Target, N-acylneuraminate cytidylyltransferase from Jejuia pallidilutea: MNKILEDDIHSVESDIYLQTHSTNPLLKTETIDRAIEKMISVLERGENDSVFSVTKVQKRFYNADGTPMNHDPKMLTTQHLKPIYEENSCFYLFTKESFKSNNGRIGVNPFMFEIDKIESTDIDEPEDFKIAQVLYNITVN

Starting design, an 82-residue minibinder: QYRSFILIFTLPDGRRLPVIVDDDDDEDVVLAALERIARRIFRRYPTAVSATASSRSDSRRRRRILRIIQAFVEELEREERA

Backbone model:
Amino acid sequence: MNKILEDDIHSVESDIYLQTHSTNPLLKTETIDRAIEKMISVLERGENDSVFSVTKVQKRFYNADGTPMNHDPKMLTTQHLKPIYEENSCFYLFTKESFKSNNGRIGVNPFMFEIDKIESTDIDEPEDFKIAQVLYNITVN
Amino acid sequence: QYRSFILIFTLPDGRRLPVIVDDDDDEDVVLAALERIARRIFRRYPTAVSATASSRSDSRRRRRILRIIQAFVEELEREERA
Repeated sequence: MNKILEDDIHSVESDIYLQTHSTNPLLKTETIDRAIEKMISVLERGENDSVFSVTKVQKRFYNADGTPMNHDPKMLTTQHLKPIYEENSCFYLFTKESFKSNNGRIGVNPFMFEIDKIESTDIDEPEDFKIAQVLYNITVN
Repeated sequence: QYRSFILIFTLPDGRRLPVIVDDDDDEDVVLAALERIARRIFRRYPTAVSATASSRSDSRRRRRILRIIQAFVEELEREERA
């Protein structure tokens, strides 16, 4: 993946690259625009070297050894859970420098760009497309 | 084999924005994605857009897809002028 993506980076000279996947049809135009603007802003301010999309998750997780990852098992509700953030692969914004310095689309000092779980929907099969259409129809966009 | 298409936009400050879109074996999925992404970004940055493909793509498939998406981008540009 990263070696082939490196070839793409070298084939087109630019300061900023956006990588996205063909299978996220519910990702909104506004979200992509805000992500590009965020990348430009963080680079100008020297705050972050890259941006990538994440989903906020408030669920109980356990480590492989059975210990709690992000919660007190005595708490019965999830509303007070410390959230964790899932890389959802919908988009990455990076530079040649940040790609080189961390060998990938996520730099050493990335900004986690939160998007709605529905926007992160991945469509791989025709059945998934019908599901995505239903989700689109029931959302207020 | 990893394959991609690259849509190249020009931002308002003049810098280029290459948008790398991963390929898919289903041609309809790829074309729908390229058209969707082109329309989304073109509405925000309505400048001339070009398209290319990474190496390793089948040259006949690559040329067919590029021809279709380039024609789509030209139609977007005509709509903007209307």

The site centers on the target's strand from Ile16 to Thr20, which pairs with the binder's second strand. The binder's first helix lies across the target's Ser22 loop and the helix carrying Ile32 and Ile36, while its N-terminal end meets the target's own. All structures and binding effects here come from computation, not measurement. Substitutions are always in the binder, and "the baseline" means the best design so far.

In comparison to the starting design, the binder carrying proline 18 to alanine, valine 21 to isoleucine and arginine 44 to glutamine shows a predicted gain in affinity. Proline has no amide hydrogen to donate, whereas alanine extends the strand pairing from target Leu18 to Ile16 and also hydrogen bonds to Ser14. That is a plausible cause, though not an isolated one. Binder Ile21 stays against target Ser22, and Gln44 gives up a salt bridge with target Glu37. This variant becomes the baseline.

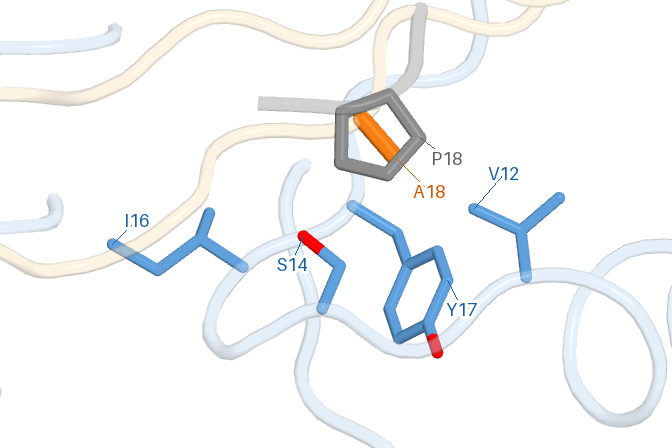
Proline 18 to alanine near target Val12, Ser14, Ile16 and Tyr17, with the old side chain gray, the new one orange and target residues blue. Dashes in these pictures mark polar contacts in a single prediction; some don't hold up in repeat predictions, and the text doesn't count them.

Next is arginine 15 to serine. Predicted call: essentially no effect on binding. Either side chain rests against target Asp15 at the start of the binder's second strand, so the positive charge seems to add little. The baseline stays.

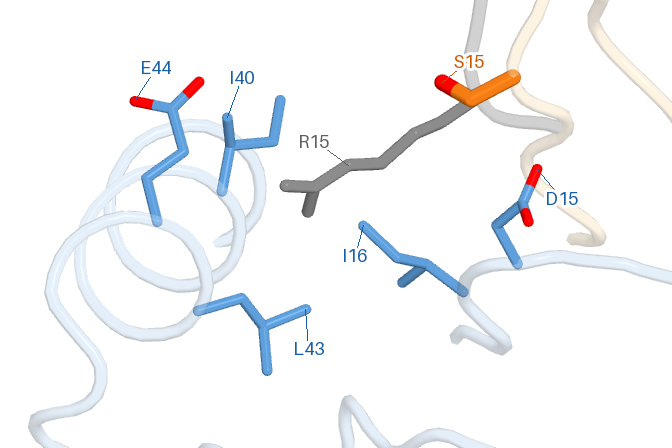
Arginine 15 to serine, with target Asp15, Ile16, Ile40 and Glu44.

Leucine 17 to valine plus aspartate 22 to leucine: predicted binding down versus the baseline. The shorter valine still touches target Ile16 but no longer reaches Ile36. At the strand's other end, leucine lies against target Gln19 and His21 but loses aspartate's hydrogen bonds to Ser22. Either loss could matter.

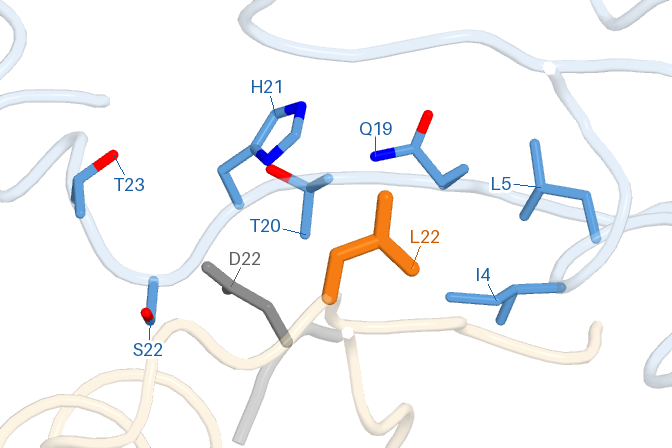
Aspartate 22 to leucine, with target Gln19, Thr20, His21 and Ser22.

The computed outcome for arginine 15 to glutamine with valine 29 to leucine, relative to the baseline, is a gain. Glutamine keeps the contact with target Asp15. In the binder's first helix, valine only grazed target Ser22, while the longer leucine reaches Ile123. Since serine at 15 made no difference, the added hydrophobic reach is the likelier explanation. Both substitutions carry forward.

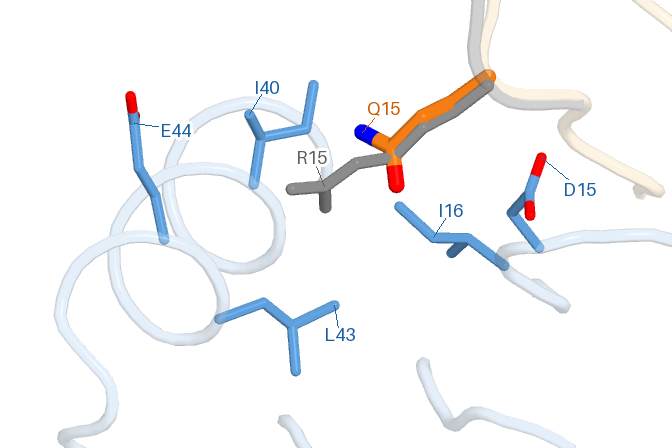
Arginine 15 to glutamine, with target Asp15, Ile16, Ile40 and Glu44.

The variant with tyrosine 2 to asparagine, alanine 18 to proline and aspartate 24 to glutamate is predicted to bind much less strongly than the baseline. Asparagine surrenders most of tyrosine's contact with target Met1 and Ile4, and proline again removes the backbone pairing with target Ile16. A new hydrogen bond from binder Glu24 to target Ser22 apparently cannot compensate.

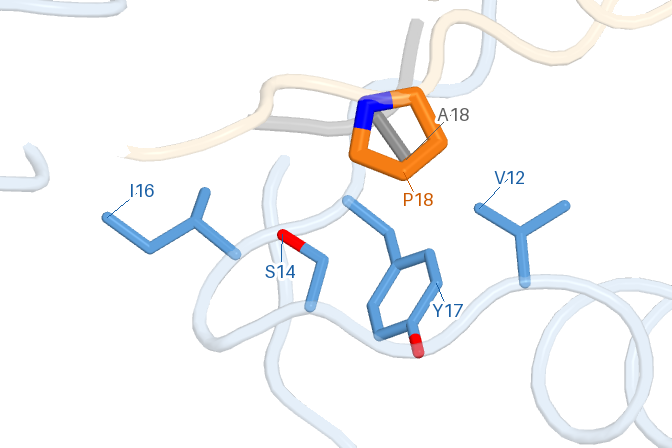
Alanine 18 to proline, with target Val12, Ser14, Ile16 and Tyr17.

Engineered into the baseline, arginine 40 to alanine tightens predicted binding. This helix position loses salt bridges with target Glu30 and Asp33, keeping only Thr29. Elsewhere, binder Leu29 now meets target Ser22 and Thr23, and binder Tyr45 meets target Ile36. Perhaps the smaller side chain lets the helix seat better, outweighing exposed ion pairs that compete with water. This is the new baseline.

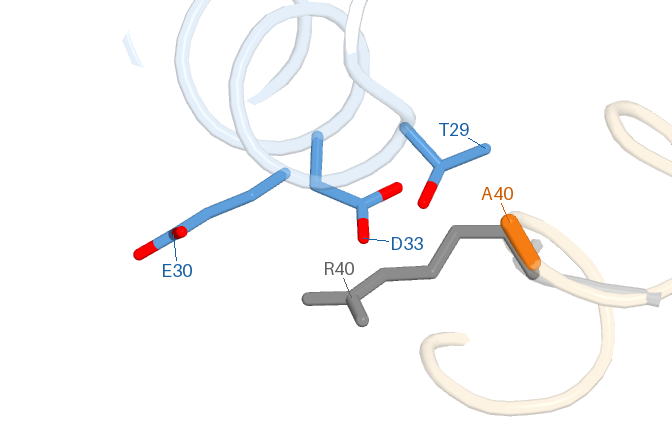
Arginine 40 to alanine, with target Thr29, Glu30 and Asp33.

Compared with that baseline, the binder carrying serine 4 to arginine and isoleucine 41 to methionine shows a predicted loss of affinity. On the first strand, arginine turns a hydrogen bond with target Asp8 into a salt bridge. In the helix, however, flexible methionine loses isoleucine's close fit against target Ile32 and Ile36, which may cost more.

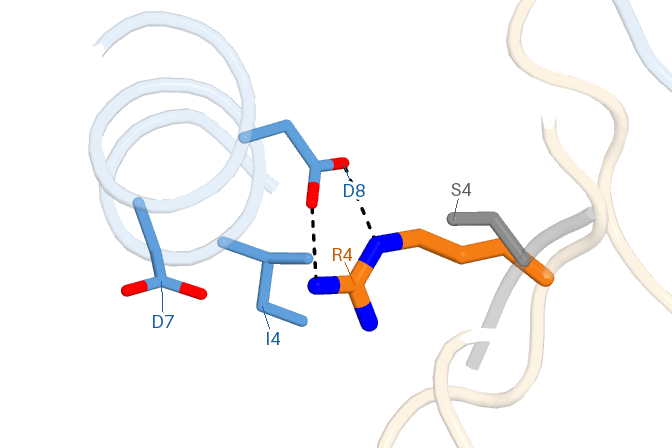
Serine 4 to arginine, with target Ile4, Asp7 and Asp8.

Now take leucine 17 to valine with valine 19 to threonine. Predicted call: sharply reduced binding. Position 17 again falls short of target Ile36. Threonine still touches target Leu18, but brings a hydroxyl to a nonpolar contact. Both plausibly weaken the hydrophobic face of the paired strands.

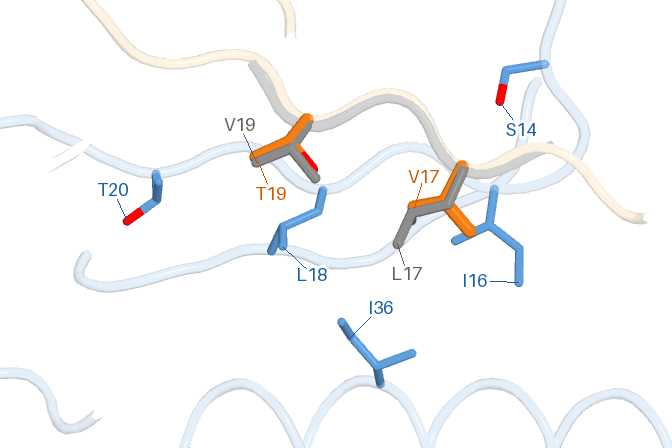
Leucine 17 to valine and valine 19 to threonine, with target Ile16, Leu18, Thr20 and Ile36.

Valine 19 to threonine plus aspartate 22 to leucine: modelled binding down versus the baseline. Threonine remains on target Leu18. Leucine shifts toward target Met1 and Ile4, abandoning the hydrogen bonds to Gln19, His21 and Ser22 along with the Thr20 backbone pairing. That end of the strand appears to loosen.

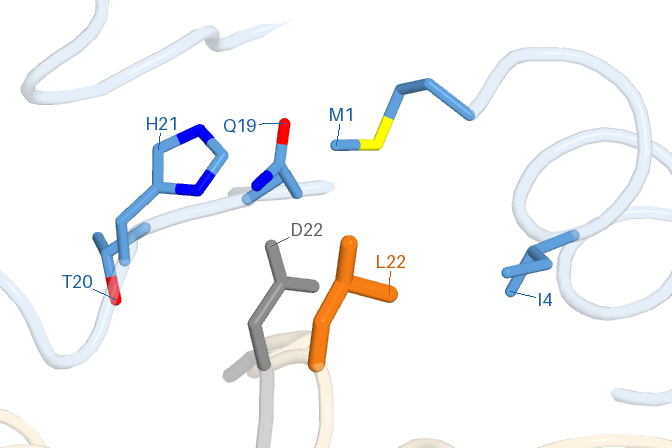
Aspartate 22 to leucine, with target Met1, Ile4, Gln19, Thr20 and His21.

For leucine 29 to aspartate, the predicted outcome against the baseline is a large loss. Leucine covered target Ser22 and Thr23, whereas aspartate scarcely reaches Ser22. As a lone substitution, it is good evidence that this spot prefers a nonpolar side chain to a short, charged one that is costly to strip of water.

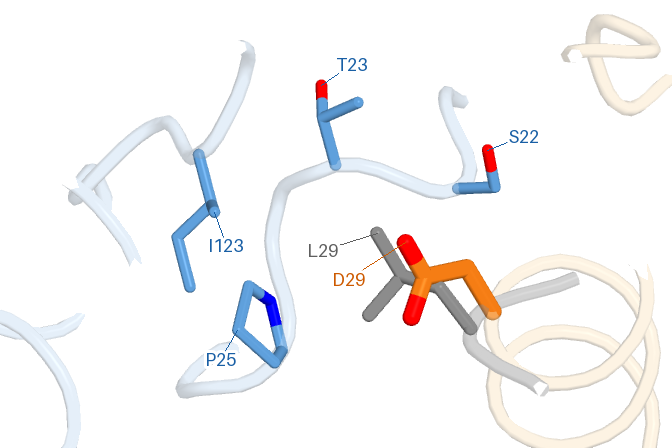
Leucine 29 to aspartate, with target Ser22, Thr23, Pro25 and Ile123.

The variant with tyrosine 2 to isoleucine, alanine 18 to phenylalanine and isoleucine 41 to tryptophan is expected to bind far less strongly than the baseline. Positions 2 and 41 both lose stable contact with the target. Phenylalanine keeps the strand pairing, but binder Ile6 and Ile8 come away from target Val12, suggesting that the ring crowds the neighboring strand.

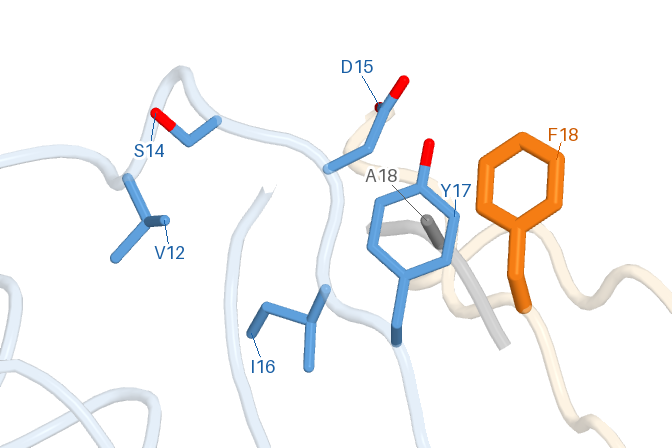
Alanine 18 to phenylalanine, with target Val12, Ser14, Asp15, Ile16 and Tyr17.

Put into the baseline alone, valine 19 to threonine greatly loosens predicted binding. The shapes are similar and the contact with target Leu18 persists, so the contacts explain little. Burying a hydroxyl without a partner is a reasonable guess. Why the loss was milder alongside leucine at 22 is unclear.

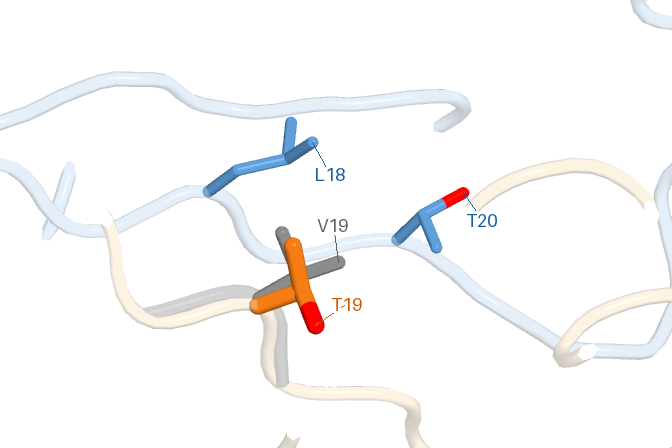
Valine 19 to threonine, with target Leu18 and Thr20.

Against the baseline, the binder carrying leucine 17 to tyrosine, alanine 18 to leucine and aspartate 22 to asparagine shows a steep predicted loss of affinity. Tyrosine, though larger, misses target Ile36. The new leucine touches target Val12 while binder Ile6 loses it. Asparagine keeps hydrogen bonds to target His21 and Thr20 but drops those to Gln19 and Ser22. The blame cannot be divided.

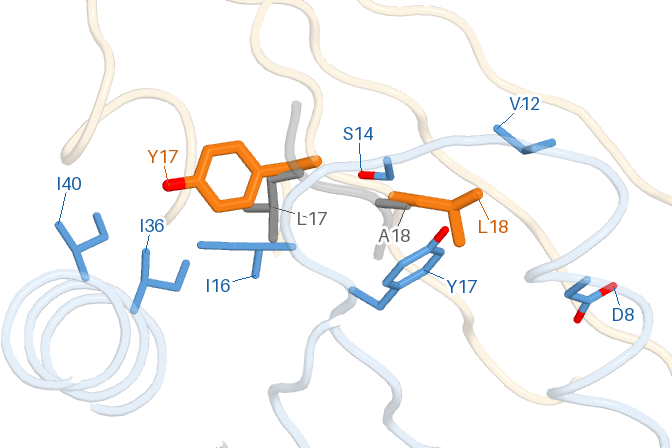
Leucine 17 to tyrosine and alanine 18 to leucine, with target Val12, Ile16, Tyr17 and Ile36.

Then come arginine 16 to glycine, arginine 36 to leucine and glutamine 44 to histidine. Predicted call: reduced binding. Glycine preserves the strand pairing but loses the hydrogen bond to the target's Glu13 backbone. Leucine trades one to the target's Leu27 backbone for nonpolar contact with Leu27 and Ile32, and histidine loses one to Glu37. Those polar links may add up.

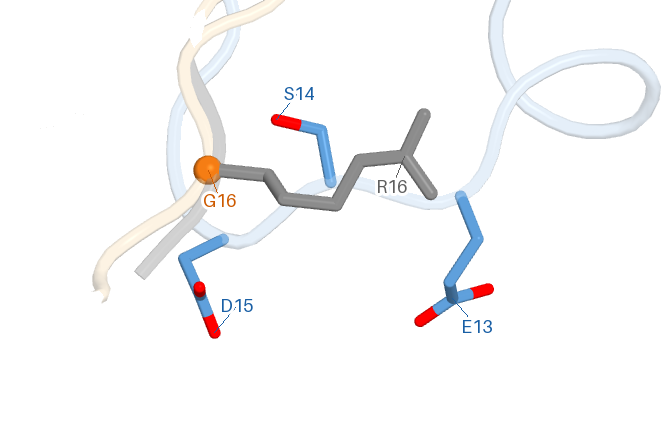
Arginine 16 to glycine, with target Glu13, Ser14 and Asp15.

Leucine 17 to valine, aspartate 22 to leucine and serine 54 to threonine: computed binding far down versus the baseline. Valine again misses target Ile36, and leucine keeps the Thr20 pairing without aspartate's other hydrogen bonds. Threonine, in a binder loop, also loses serine's bond to target Asp8, possibly compounding the damage.

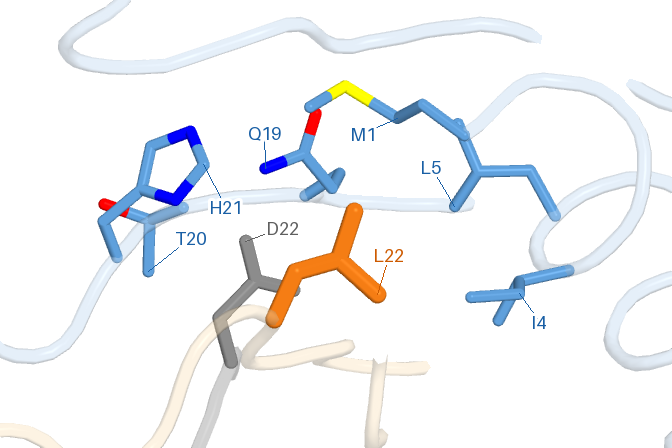
Aspartate 22 to leucine, with target Met1, Leu5, Gln19, Thr20 and His21.

The modelled outcome for tyrosine 2 to phenylalanine, aspartate 23 to asparagine and alanine 40 to asparagine is a large loss from the baseline. Phenylalanine does not hold tyrosine's place on target Met1 and Ile4. Position 23 remains marginal near target Ser22, and binder Asn40 gains a hydrogen bond to target Asp33. These contacts hardly account for so large a drop.

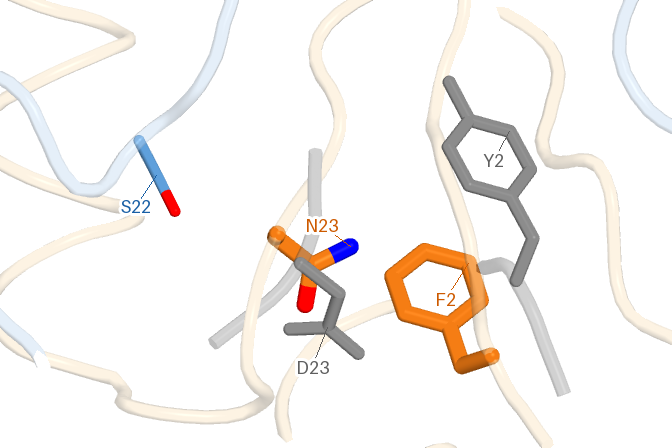
Tyrosine 2 to phenylalanine and aspartate 23 to asparagine, with target Ser22 and the old binder overlaid on the new pose.

The variant with leucine 11 to phenylalanine, arginine 36 to proline and isoleucine 37 to leucine is predicted to bind less strongly than the baseline. Phenylalanine loses target Ile40. The helix substitutions touch more of the target, proline adding Ile32 and leucine adding Leu18 and Thr20, yet binder Leu17 and Val19 lose target Ile36 and Leu18, respectively. Proline may distort the helix and disturb the adjacent strand.

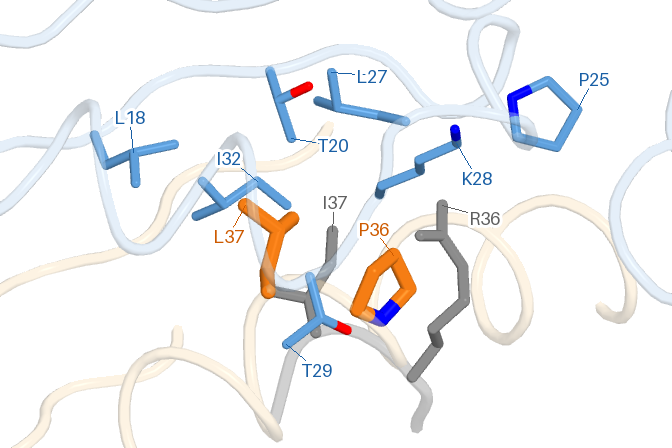
Arginine 36 to proline and isoleucine 37 to leucine, with target Leu18, Thr20, Leu27, Thr29 and Ile32.

Built into the baseline, aspartate 23 to serine, arginine 36 to leucine and isoleucine 37 to asparagine greatly loosen predicted binding. Serine gains a hydrogen bond to target Ser22, while leucine again loses the one to Leu27. Asparagine only skims target Leu18, Thr20 and Ile32, where isoleucine sat firmly on Ile32. A polar group in this greasy patch is the likeliest problem.

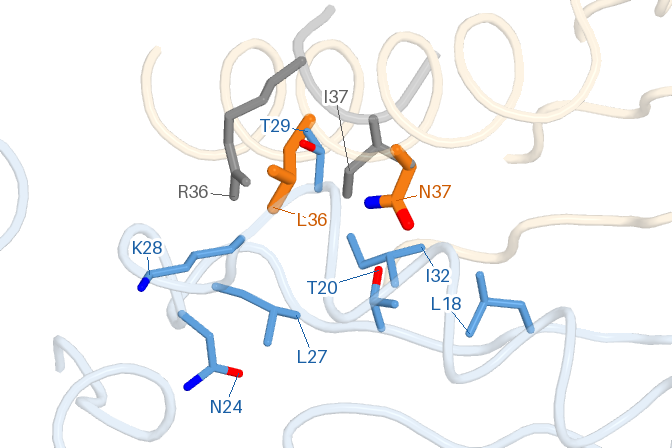
Arginine 36 to leucine and isoleucine 37 to asparagine, with target Leu18, Thr20, Leu27 and Ile32.

In comparison to the baseline, the binder carrying leucine 17 to valine, alanine 18 to valine and leucine 29 to isoleucine shows a large predicted loss of affinity. Position 17 loses target Ile36 and now hardly meets Ile16. Valine at 18 keeps the pairing and adds target Val12, while isoleucine exchanges target Thr23 for Ile123. Shortening position 17 is the recurring suspect, although it is never tested alone.

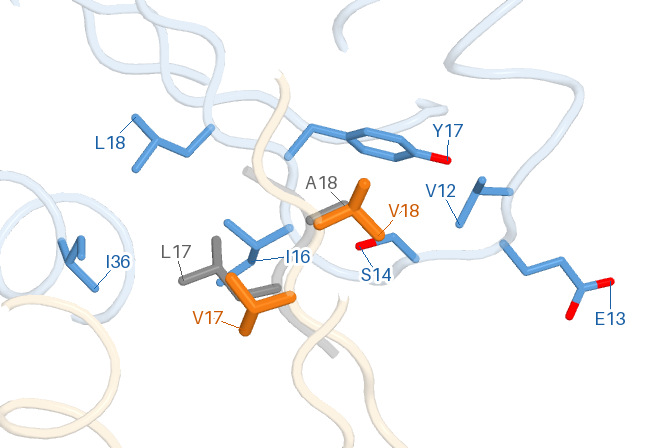
Leucine 17 to valine and alanine 18 to valine, with target Val12, Ile16, Tyr17 and Ile36.

The best design overall is the arginine 40 to alanine variant, which also carries Gln15, Ala18, Ile21, Leu29 and Gln44. It has a confidently modelled interface and is predicted to bind far better than the start: QYRSFILIFTLPDGQRLAVIIDDDDDEDLVLAALERIARAIFRQYPTAVSATASSRSDSRRRRRILRIIQAFVEELEREERA

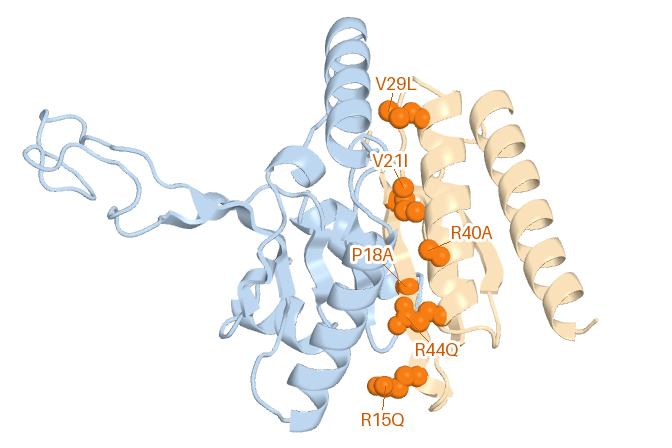
The final complex, with the target pale blue, the binder pale orange and side chains that differ from the start as orange spheres.

For this target, the predictions favor continuous strand pairing backed by well-fitted aliphatic side chains. On the binder, that means a small residue with a free backbone NH at 18, leucine at 17 spanning target Ile16 and Ile36, and valine at 19 against target Leu18. In the helix, they favor leucine at 29 by the target's Ser22 loop, isoleucines at 37 and 41 over the Ile32 and Ile36 patch, and alanine at 40.

Around that core, they lean toward keeping binder Tyr2 on the target's N-terminus and the hydrogen bonds from binder Arg16, Asp22, Arg36 and Ser54, while position 15 looks tolerant. The clearest things to avoid are threonine at 19, aspartate at 29 and arginine at 40, each compared by a single substitution. Proline or bulk at 18 and replacements at 17 or 41 also fare poorly, but only ever appear in combinations. Extra salt bridges are no guarantee of better predicted binding.